# Designing an antibody Fv against a bacterial diguanylate cyclase

Target diguanylate cyclase: MMSTGIWLAIGCWWRSRGLLRERTRQSDSVGRWGGEEFLVLCPQTGLSQAEIGAERIRDAVGGRDFGLGHRLSLSAGVAELRPDDTPDSLLQRADEALYRAKRSGRDRVCVAP

Starting Fv, numbered sequentially along each chain: VH: QVQLVQSGAEVKKPGSSVKVSCKASGGDFLLATISWVRQAPGQGLEWMGWISPLFVTTNYAQKFQGRVIITADESSNTAYMELNSLKSEDTAVYYCAKHYNKIIIYSGRSDHGGLDIWGQGTMVTVSS VL: DIVLTQTPLSLPVSLGDQASISCRSSQSLVFLFGITLLHWYLQKPGQSPKLLIYKVSNRFSGVPDRFSGSGSGTDFTLKISRVEAEDLGVYFCSQADLSFRFTFGAGTKLELK

Modelled complex:
């Protein structure tokens, strides 16, 4: 089944540089991102700023003719890093928000609680 | 391809301010992040900060916090760097350079994350 | 801030020589997903710096294959297999964390004997 849209999982943080430093090895979750699904990490960006940016990207994608014979849409799930997040839990919350955007009719931005 | 063209050289007195412009053309200004990097005569490179128009966010090097203001004007595709309370030690060439402040992961790979397009530089001389 | 120490600071060569430049970081540069934003720039006389190598070992567009980068963790090396006149100038290593806070090494001047 080929998607007609782009899917973004967005993790963002304001001032948590040390929490994302990897000391041992790469996260296994990196390998899941491909096709029309992108993982975007947004430093120095709070939840409200990331949501605004995602909406701007969604508008730009939806308004552009990519020469495909149809318009593309963009769906995004956004999560802001919490003090008790690991890298994997941040990404899981963003992915769950993206899943809600897909189930809610696509072409929208959802934020994680 | 994005090109960055900076404003011309400036001569300033100590205690004054300077505002250098960096006009982008040929690309998506909204998606670019513009860093400012300076180089004193005969010296190395020193990162000052960046602005992301997409998220309306900035990040400043600690050394310049409180003295530097980086802004952007989307309608003119221009970024600005203002450095206040100038001292003779601020004499340098000031560069703008493009990068992205996001890490995009696709097919298990990330983008380059480097400063890939640089302006021509603006000489700022601070002398009494 | 992460300090990058380049050696040597001056590297006199004859055309056709091999050249090797070291960049040592005060801290490990391995971040989330194994990302290491260790880059090399070349600044030719009277010009702006240009990106040469990104993420340790990847040549930027248009960079000849005589340039290679290697290393991991805290120790990194740029090599030039056969120096040409157009390679003369100052080489800078740089690093960024995931907030894109850049620092630079002091530079290595590649110059003719």
């Amino acid at each position: 089944m080929m998607s007609t849209g782009i899917w973004l999982a967005i993790g963002c943080w304001w001032r948590s540089r040390g929490l994302l430093r990897e000391r041992t090895r790469q996260s296994d979750s990196v390998g899941r991102w491909g096709g029309e699904e992108f993982l975007v990490l947004c430093p120095q960006t709070g939840l409200s700023q990331a949501e605004i940016g995602a909406e701007r990207i969604r508008d730009a994608v939806g308004g552009r003719d990519f020469g495909l014979g149809h318009r593309l849409s963009l769906s995004a799930g956004v999560a802001e890093l919490r003090p008790d997040d690991t890298p994997d839990s941040l990404l899981q919350r963003a992915d769950e928000a993206l899943y809600r955007a897909k189930r809610s009719g696509r072409d929208r931005v959802c934020v994680a609680p | 391809q994005v090109q960055l063209v900076q404003s011309g050289a400036e001569v300033k007195k100590p205690g004054s301010s300077v505002k250098v412009s960096c006009k982008a053309s040929g690309g998506d200004f909204l998606l670019a992040t513009i860093s400012w990097v300076r180089q004193a005569p005969g010296q190395g490179l020193e990162w000052m900060g960046w602005i992301s128009p997409l998220f309306v966010t900035t990040n400043y090097a600690q050394k310049f916090q409180g003295r530097v203001i980086i802004t952007a004007d989307e309608s003119s595709n221009t970024a600005y760097m203002e450095l206040n309370s100038l001292k003779s030690e601020d004499t340098a060439v000031y560069y703008c350079a493009k990068h992205y402040n996001k890490i995009i992961i696709y097919s298990g790979r990330s983008d380059h994350g480097g400063l890939d397009i640089w302006g021509q530089g603006t000489m700022v001389t601070v002398s009494s | 801030d992460i300090v990058l120490t380049q050696t040597p600071l001056s590297l006199p060569v004859s055309l056709g020589d091999q050249a090797s430049i070291s960049c040592r970081s005060s801290q490990s540069l391995v971040f989330l997903f194994g990302i290491t934003l260790l880059h090399w720039y070349l600044q030719k006389p009277g010009q702006s710096p240009k990106l040469l190598i990104y993420k340790v070992s990847n040549r930027f567009s248009g960079v000849p294959d005589r340039f290679s980068g290697s290393g991991s963790g805290t120790d990194f090396t740029l090599k030039i297999s056969r120096v040409e006149a157009e390679d003369l100038g100052v080489y800078f290593c740089s690093q960024a964390d995931l907030s894109f806070r850049f620092t630079f090494g002091a530079g290595t001047k590649l110059e003719l004997k």

All structures and changes in binding described here are predictions, not measurements.

## Design 1: VH I105F

In the presence of VH I105F, in CDR-H3, predicted binding to the target appears diminished. Neither this design nor the starting Fv can be placed reliably on the target, so contacts offer no explanation. The starting Fv remains the parent sequence.

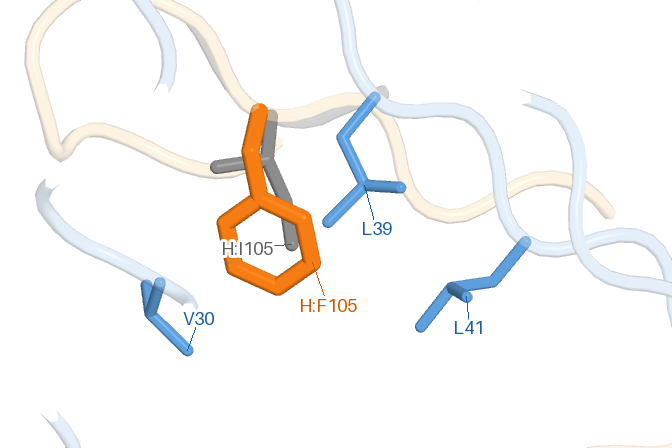
VH I105F, with the old side chain gray, the new one orange, and target Val30, Leu39 and Leu41 blue. Each close-up shows one of several predicted models, with close polar atoms joined by dashes; only those that persist from model to model count as bonds in the text.

## Design 2: VH T57S; VL S28A, F31L, S99H

In silico, VH T57S (CDR-H2) with VL S28A, F31L (CDR-L1) and S99H (CDR-L3) should lower affinity for the target. The binding mode is still too uncertain to say why, and all four replacements are dropped.

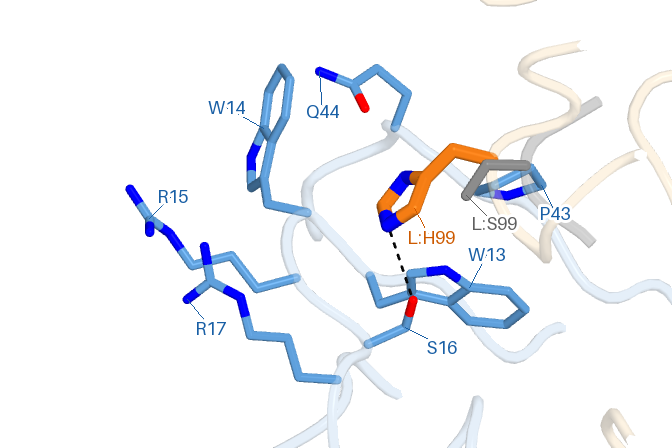
VL S99H with target Trp13 to Arg17, Pro43 and Gln44.

## Design 3: VH I103W, Y106S; VL G34R, F100M

Given VH I103W and Y106S (CDR-H3) with VL G34R (CDR-L1) and F100M (CDR-L3), the model would expect diminished binding. Again there is no dependable complex to interpret, and the parent sequence stands.

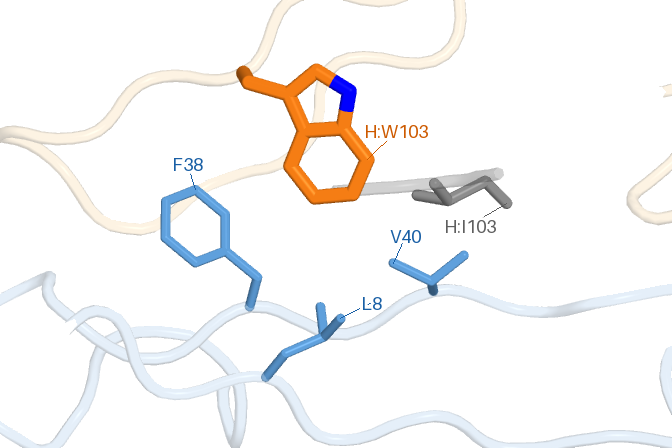
VH I103W with target Leu8, Phe38 and Val40, the old binder overlaid on the new pose.

## Design 4: VH I103R

In the presence of VH I103R, modelled binding appears weaker. A hydrophobic CDR-H3 side chain becomes positively charged, but its surroundings remain unresolved. VH Ile103 stays.

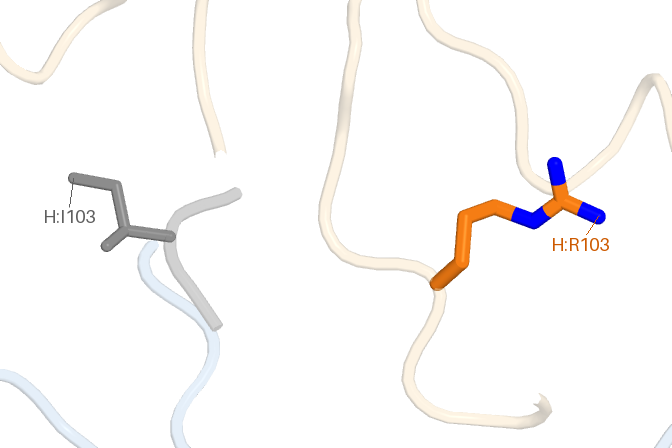
VH I103R, the old binder overlaid on the new pose, with no target residue near enough to draw.

## Design 5: VH K102F

In silico, VH K102F, in CDR-H3, should greatly raise affinity for the target. With lysine the Fv has no well-defined position; now it settles with VH Phe102 against Val40, on a target strand. This nonpolar surface probably suits a phenyl ring better than a charge, which is costly to bury. The design becomes the parent sequence.

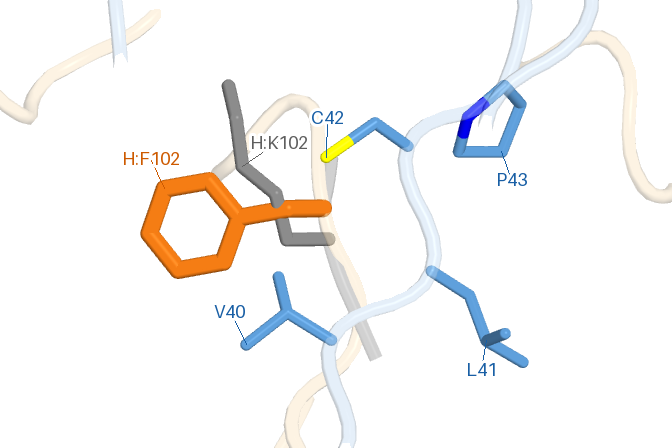
VH K102F with target Val40, Leu41, Cys42 and Pro43.

## Design 6: VH L31I, L54W, I105P; VL L32V

Given VH L31I (CDR-H1), L54W (CDR-H2) and I105P with VL L32V (CDR-L1), the model would expect sharply diminished binding. VH Pro105 still touches target Leu39 and Leu41 but loses the backbone hydrogen bond to Leu39. Proline has no amide hydrogen for strand pairing, making it a plausible cause, though not an isolated one.

VH Ile31 gives up a marginal contact with target Ile57, VH Trp54 adds a hydrogen bond to the backbone of target Gly53, and VL Val32 keeps leucine's partners. None is carried forward.

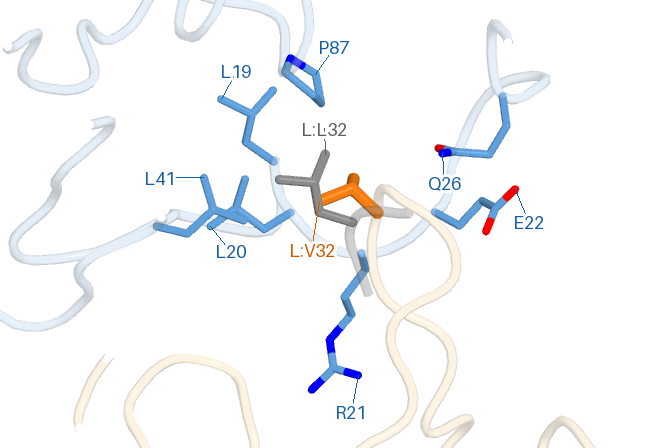
VL L32V with nearby target residues, including Leu20, Leu41 and Pro87.

## Design 7: VH P53A

In the presence of VH P53A, in CDR-H2, predicted binding appears essentially unaffected. Both residues hydrogen-bond to target Arg56 through their backbone, which may explain why the side chain matters little. The parent sequence keeps proline.

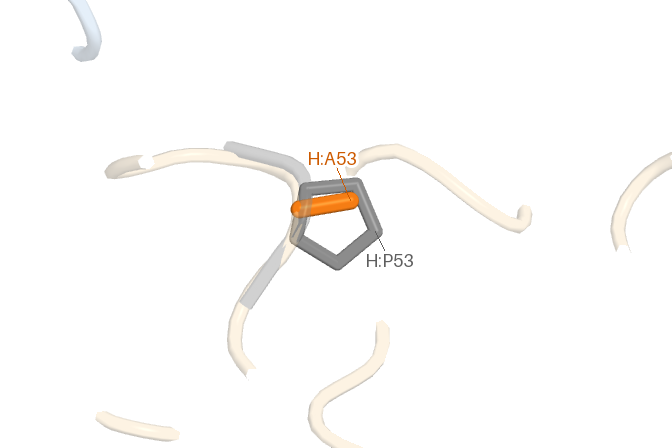
VH P53A, with no target residue close enough to draw.

## Design 8: VH V56A, I105D, S107G, G108A

In silico, VH V56A (CDR-H2) with I105D, S107G and G108A (CDR-H3) should greatly lower affinity. VH Ile105 rests on target Leu39 and Leu41, whereas aspartate only grazes Leu39. The backbone hydrogen bonds from VH 105 to target Leu39 and from VH Ile103 to target Leu41 both disappear. A carboxylate beside these leucines probably disrupts the pairing, although the other replacements may contribute.

VH 56 stays peripheral, and VH 107 and 108 make no lasting contact before or after. The set is discarded.

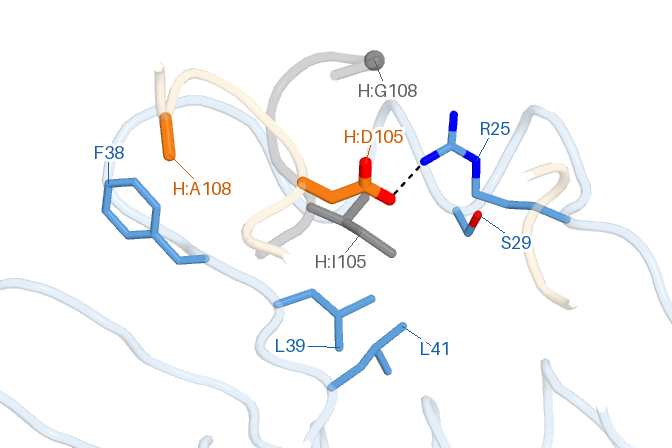
VH I105D and G108A with target Arg25, Ser29, Phe38, Leu39 and Leu41.

## Design 9: VL L98S

Given VL L98S, in CDR-L3, the model would expect improved binding. Serine keeps the backbone hydrogen bond to target Trp13 and trades leucine's packing against target Leu20 for a hydrogen bond to target Ser16. A small hydroxyl seems to suit this loop, even though contacts of VL Phe31 with target Arg21 and VL Ser99 with target Gln44 lapse. This is the new parent sequence.

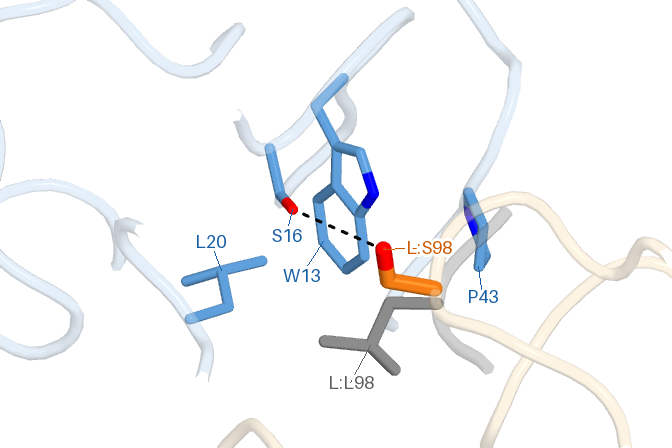
VL L98S with target Trp13, Ser16, Leu20 and Pro43.

## Design 10: VH S107R

In the presence of VH S107R, computed binding appears about the same. Serine and arginine both pair backbone to backbone with target Trp33, and the longer side chain finds no partner of its own. The replacement is not kept.

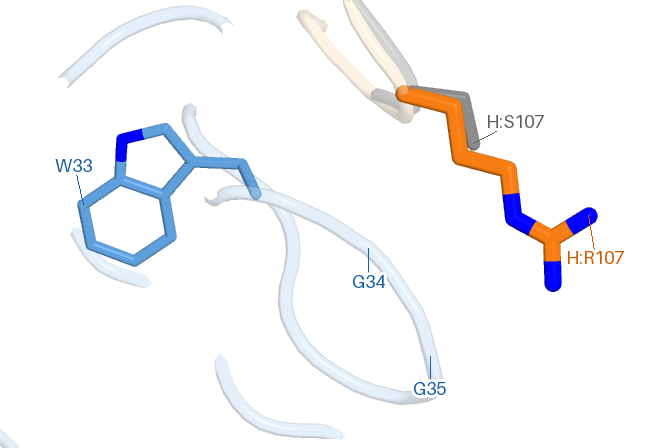
VH S107R with target Trp33, Gly34 and Gly35.

## Design 11: VH F102Y, Y106I; VL L32V, G34R

In silico, VH F102Y and Y106I with VL L32V and G34R should lower affinity. VH Tyr102 preserves contact with target Val40 and Cys42. VH Ile106 keeps target Phe38 but loses Gly34 and Gly35, including a hydrogen bond. VL Leu32 reaches target Trp13, Leu20, Leu41 and Pro87, while valine touches only Leu20 and no longer bonds to its backbone.

VL Arg34 gains packing against target Arg25 and Gln26. The losses may outweigh that gain, but the effects cannot be separated. The parent sequence is unchanged.

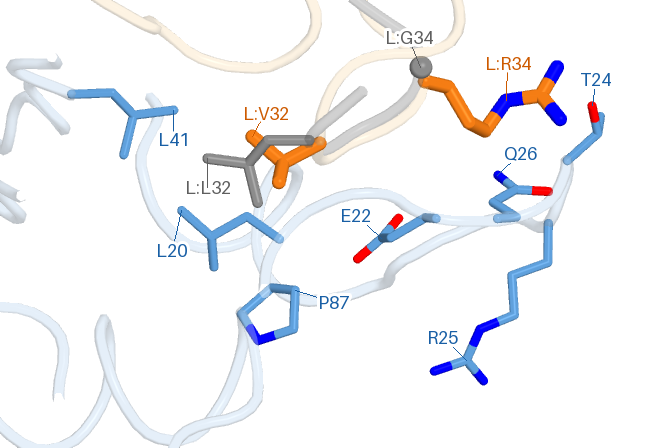
VL L32V and G34R with target residues including Leu20, Arg25, Gln26, Leu41 and Pro87.

## Design 12: VL L32V

Given VL L32V alone, the model would expect diminished binding. Valine keeps the backbone bond to target Leu20 and picks up Arg21, but loses Trp13 and Leu41, suggesting it is too short to fill this hydrophobic site. Hydrogen bonds from VH Asn101 to target Thr45 and VH Tyr106 to target Gly35 also vanish. Leucine stays.

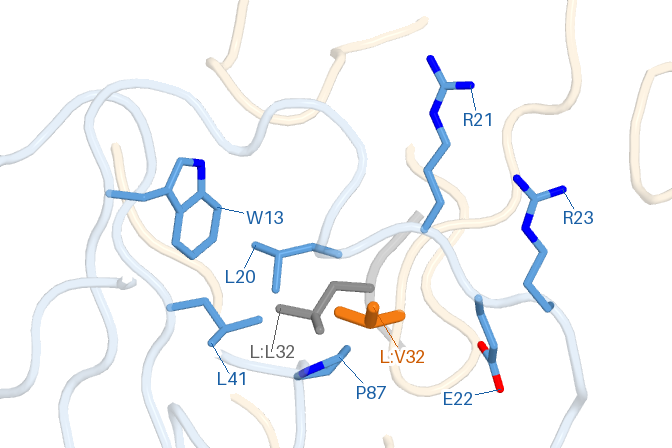
VL L32V with target residues including Trp13, Leu20, Arg21, Leu41 and Pro87.

## Design 13: VH F102L

In the presence of VH F102L, predicted binding appears diminished. Leucine retains target Val40 but misses Cys42, while VH Phe55, Thr57 and Asn101 lose contacts elsewhere. The broader ring may help seat the neighbouring loops, and the parent sequence retains it.

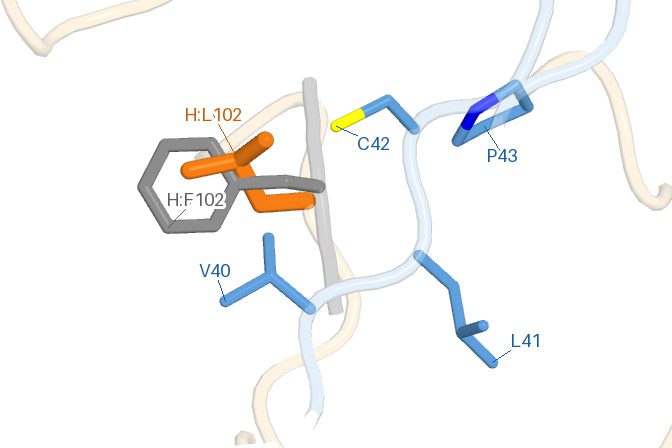
VH F102L with target Val40, Leu41, Cys42 and Pro43.

## Design 14: VH T33S, I105F, Y106F; VL L32I

In silico, VH T33S (CDR-H1), I105F and Y106F with VL L32I should raise affinity. VH Phe105 keeps isoleucine's interactions with target Leu39 and Leu41 and extends to Val30. VL Ile32 loses target Trp13 but, unlike valine, still reaches Leu41. VH Phe106 holds target Phe38 while releasing Gly34 and Gly35. VH 33 makes no stable contact either way, and VH Asn101 loses its hydrogen bonds to the target.

Fuller hydrophobic packing may explain the gain, but no single replacement can be credited. I105F alone fares worse in design 1, so any benefit from it presumably depends on context. All four are kept.

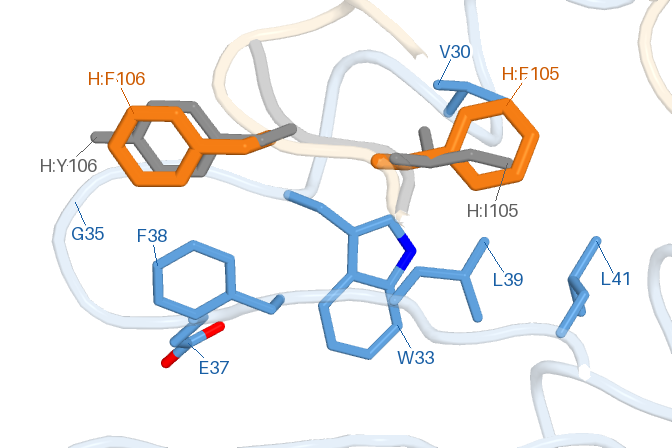
VH I105F and Y106F with target residues including Val30, Phe38, Leu39 and Leu41.

## What the target wants from a binder

Design 14 is the best overall: VH: QVQLVQSGAEVKKPGSSVKVSCKASGGDFLLASISWVRQAPGQGLEWMGWISPLFVTTNYAQKFQGRVIITADESSNTAYMELNSLKSEDTAVYYCAKHYNFIIFFSGRSDHGGLDIWGQGTMVTVSS VL: DIVLTQTPLSLPVSLGDQASISCRSSQSLVFIFGITLLHWYLQKPGQSPKLLIYKVSNRFSGVPDRFSGSGSGTDFTLKISRVEAEDLGVYFCSQADSSFRFTFGAGTKLELK

It carries VH T33S, K102F, I105F and Y106F with VL L32I and L98S. Its predicted binding is far better than the starting Fv's, with moderate confidence in the interface.

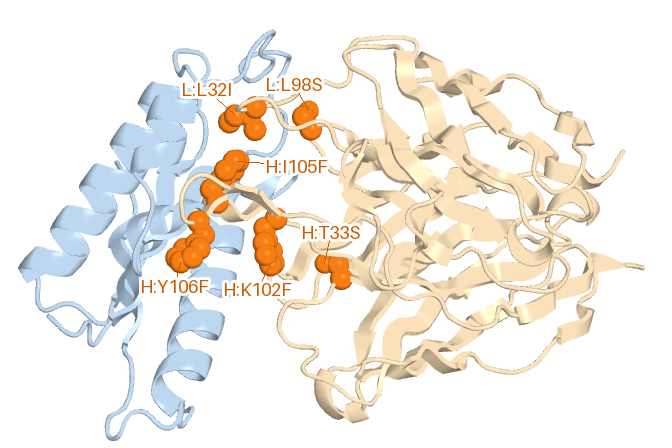
The final complex, with the target pale blue, the binder pale orange and side chains that differ from the start as orange spheres.

The predictions favor a hydrophobic CDR-H3 running along the target strand from Phe38 to Leu41, with backbone hydrogen bonds at VH 103 and 105. Phenylalanine at VH 102, against target Val40, has the clearest support; those at VH 105 and 106 are supported only as part of a group. The models also prefer leucine or isoleucine at VL 32, against target Leu20, Leu41 and Pro87, and serine at VL 98, beside target Ser16. VH Leu54, VH Phe55 and VL Phe33 add packing, while VH Asp28 and Glu74 form salt bridges with target Arg64 and Arg56, though none of these is tested alone.

VH 53 and 107 interact through their backbones and tolerate the single replacements tried. The predictions argue against lysine or leucine at VH 102, valine at VL 32 and, on the evidence of combined replacements, proline or aspartate at VH 105.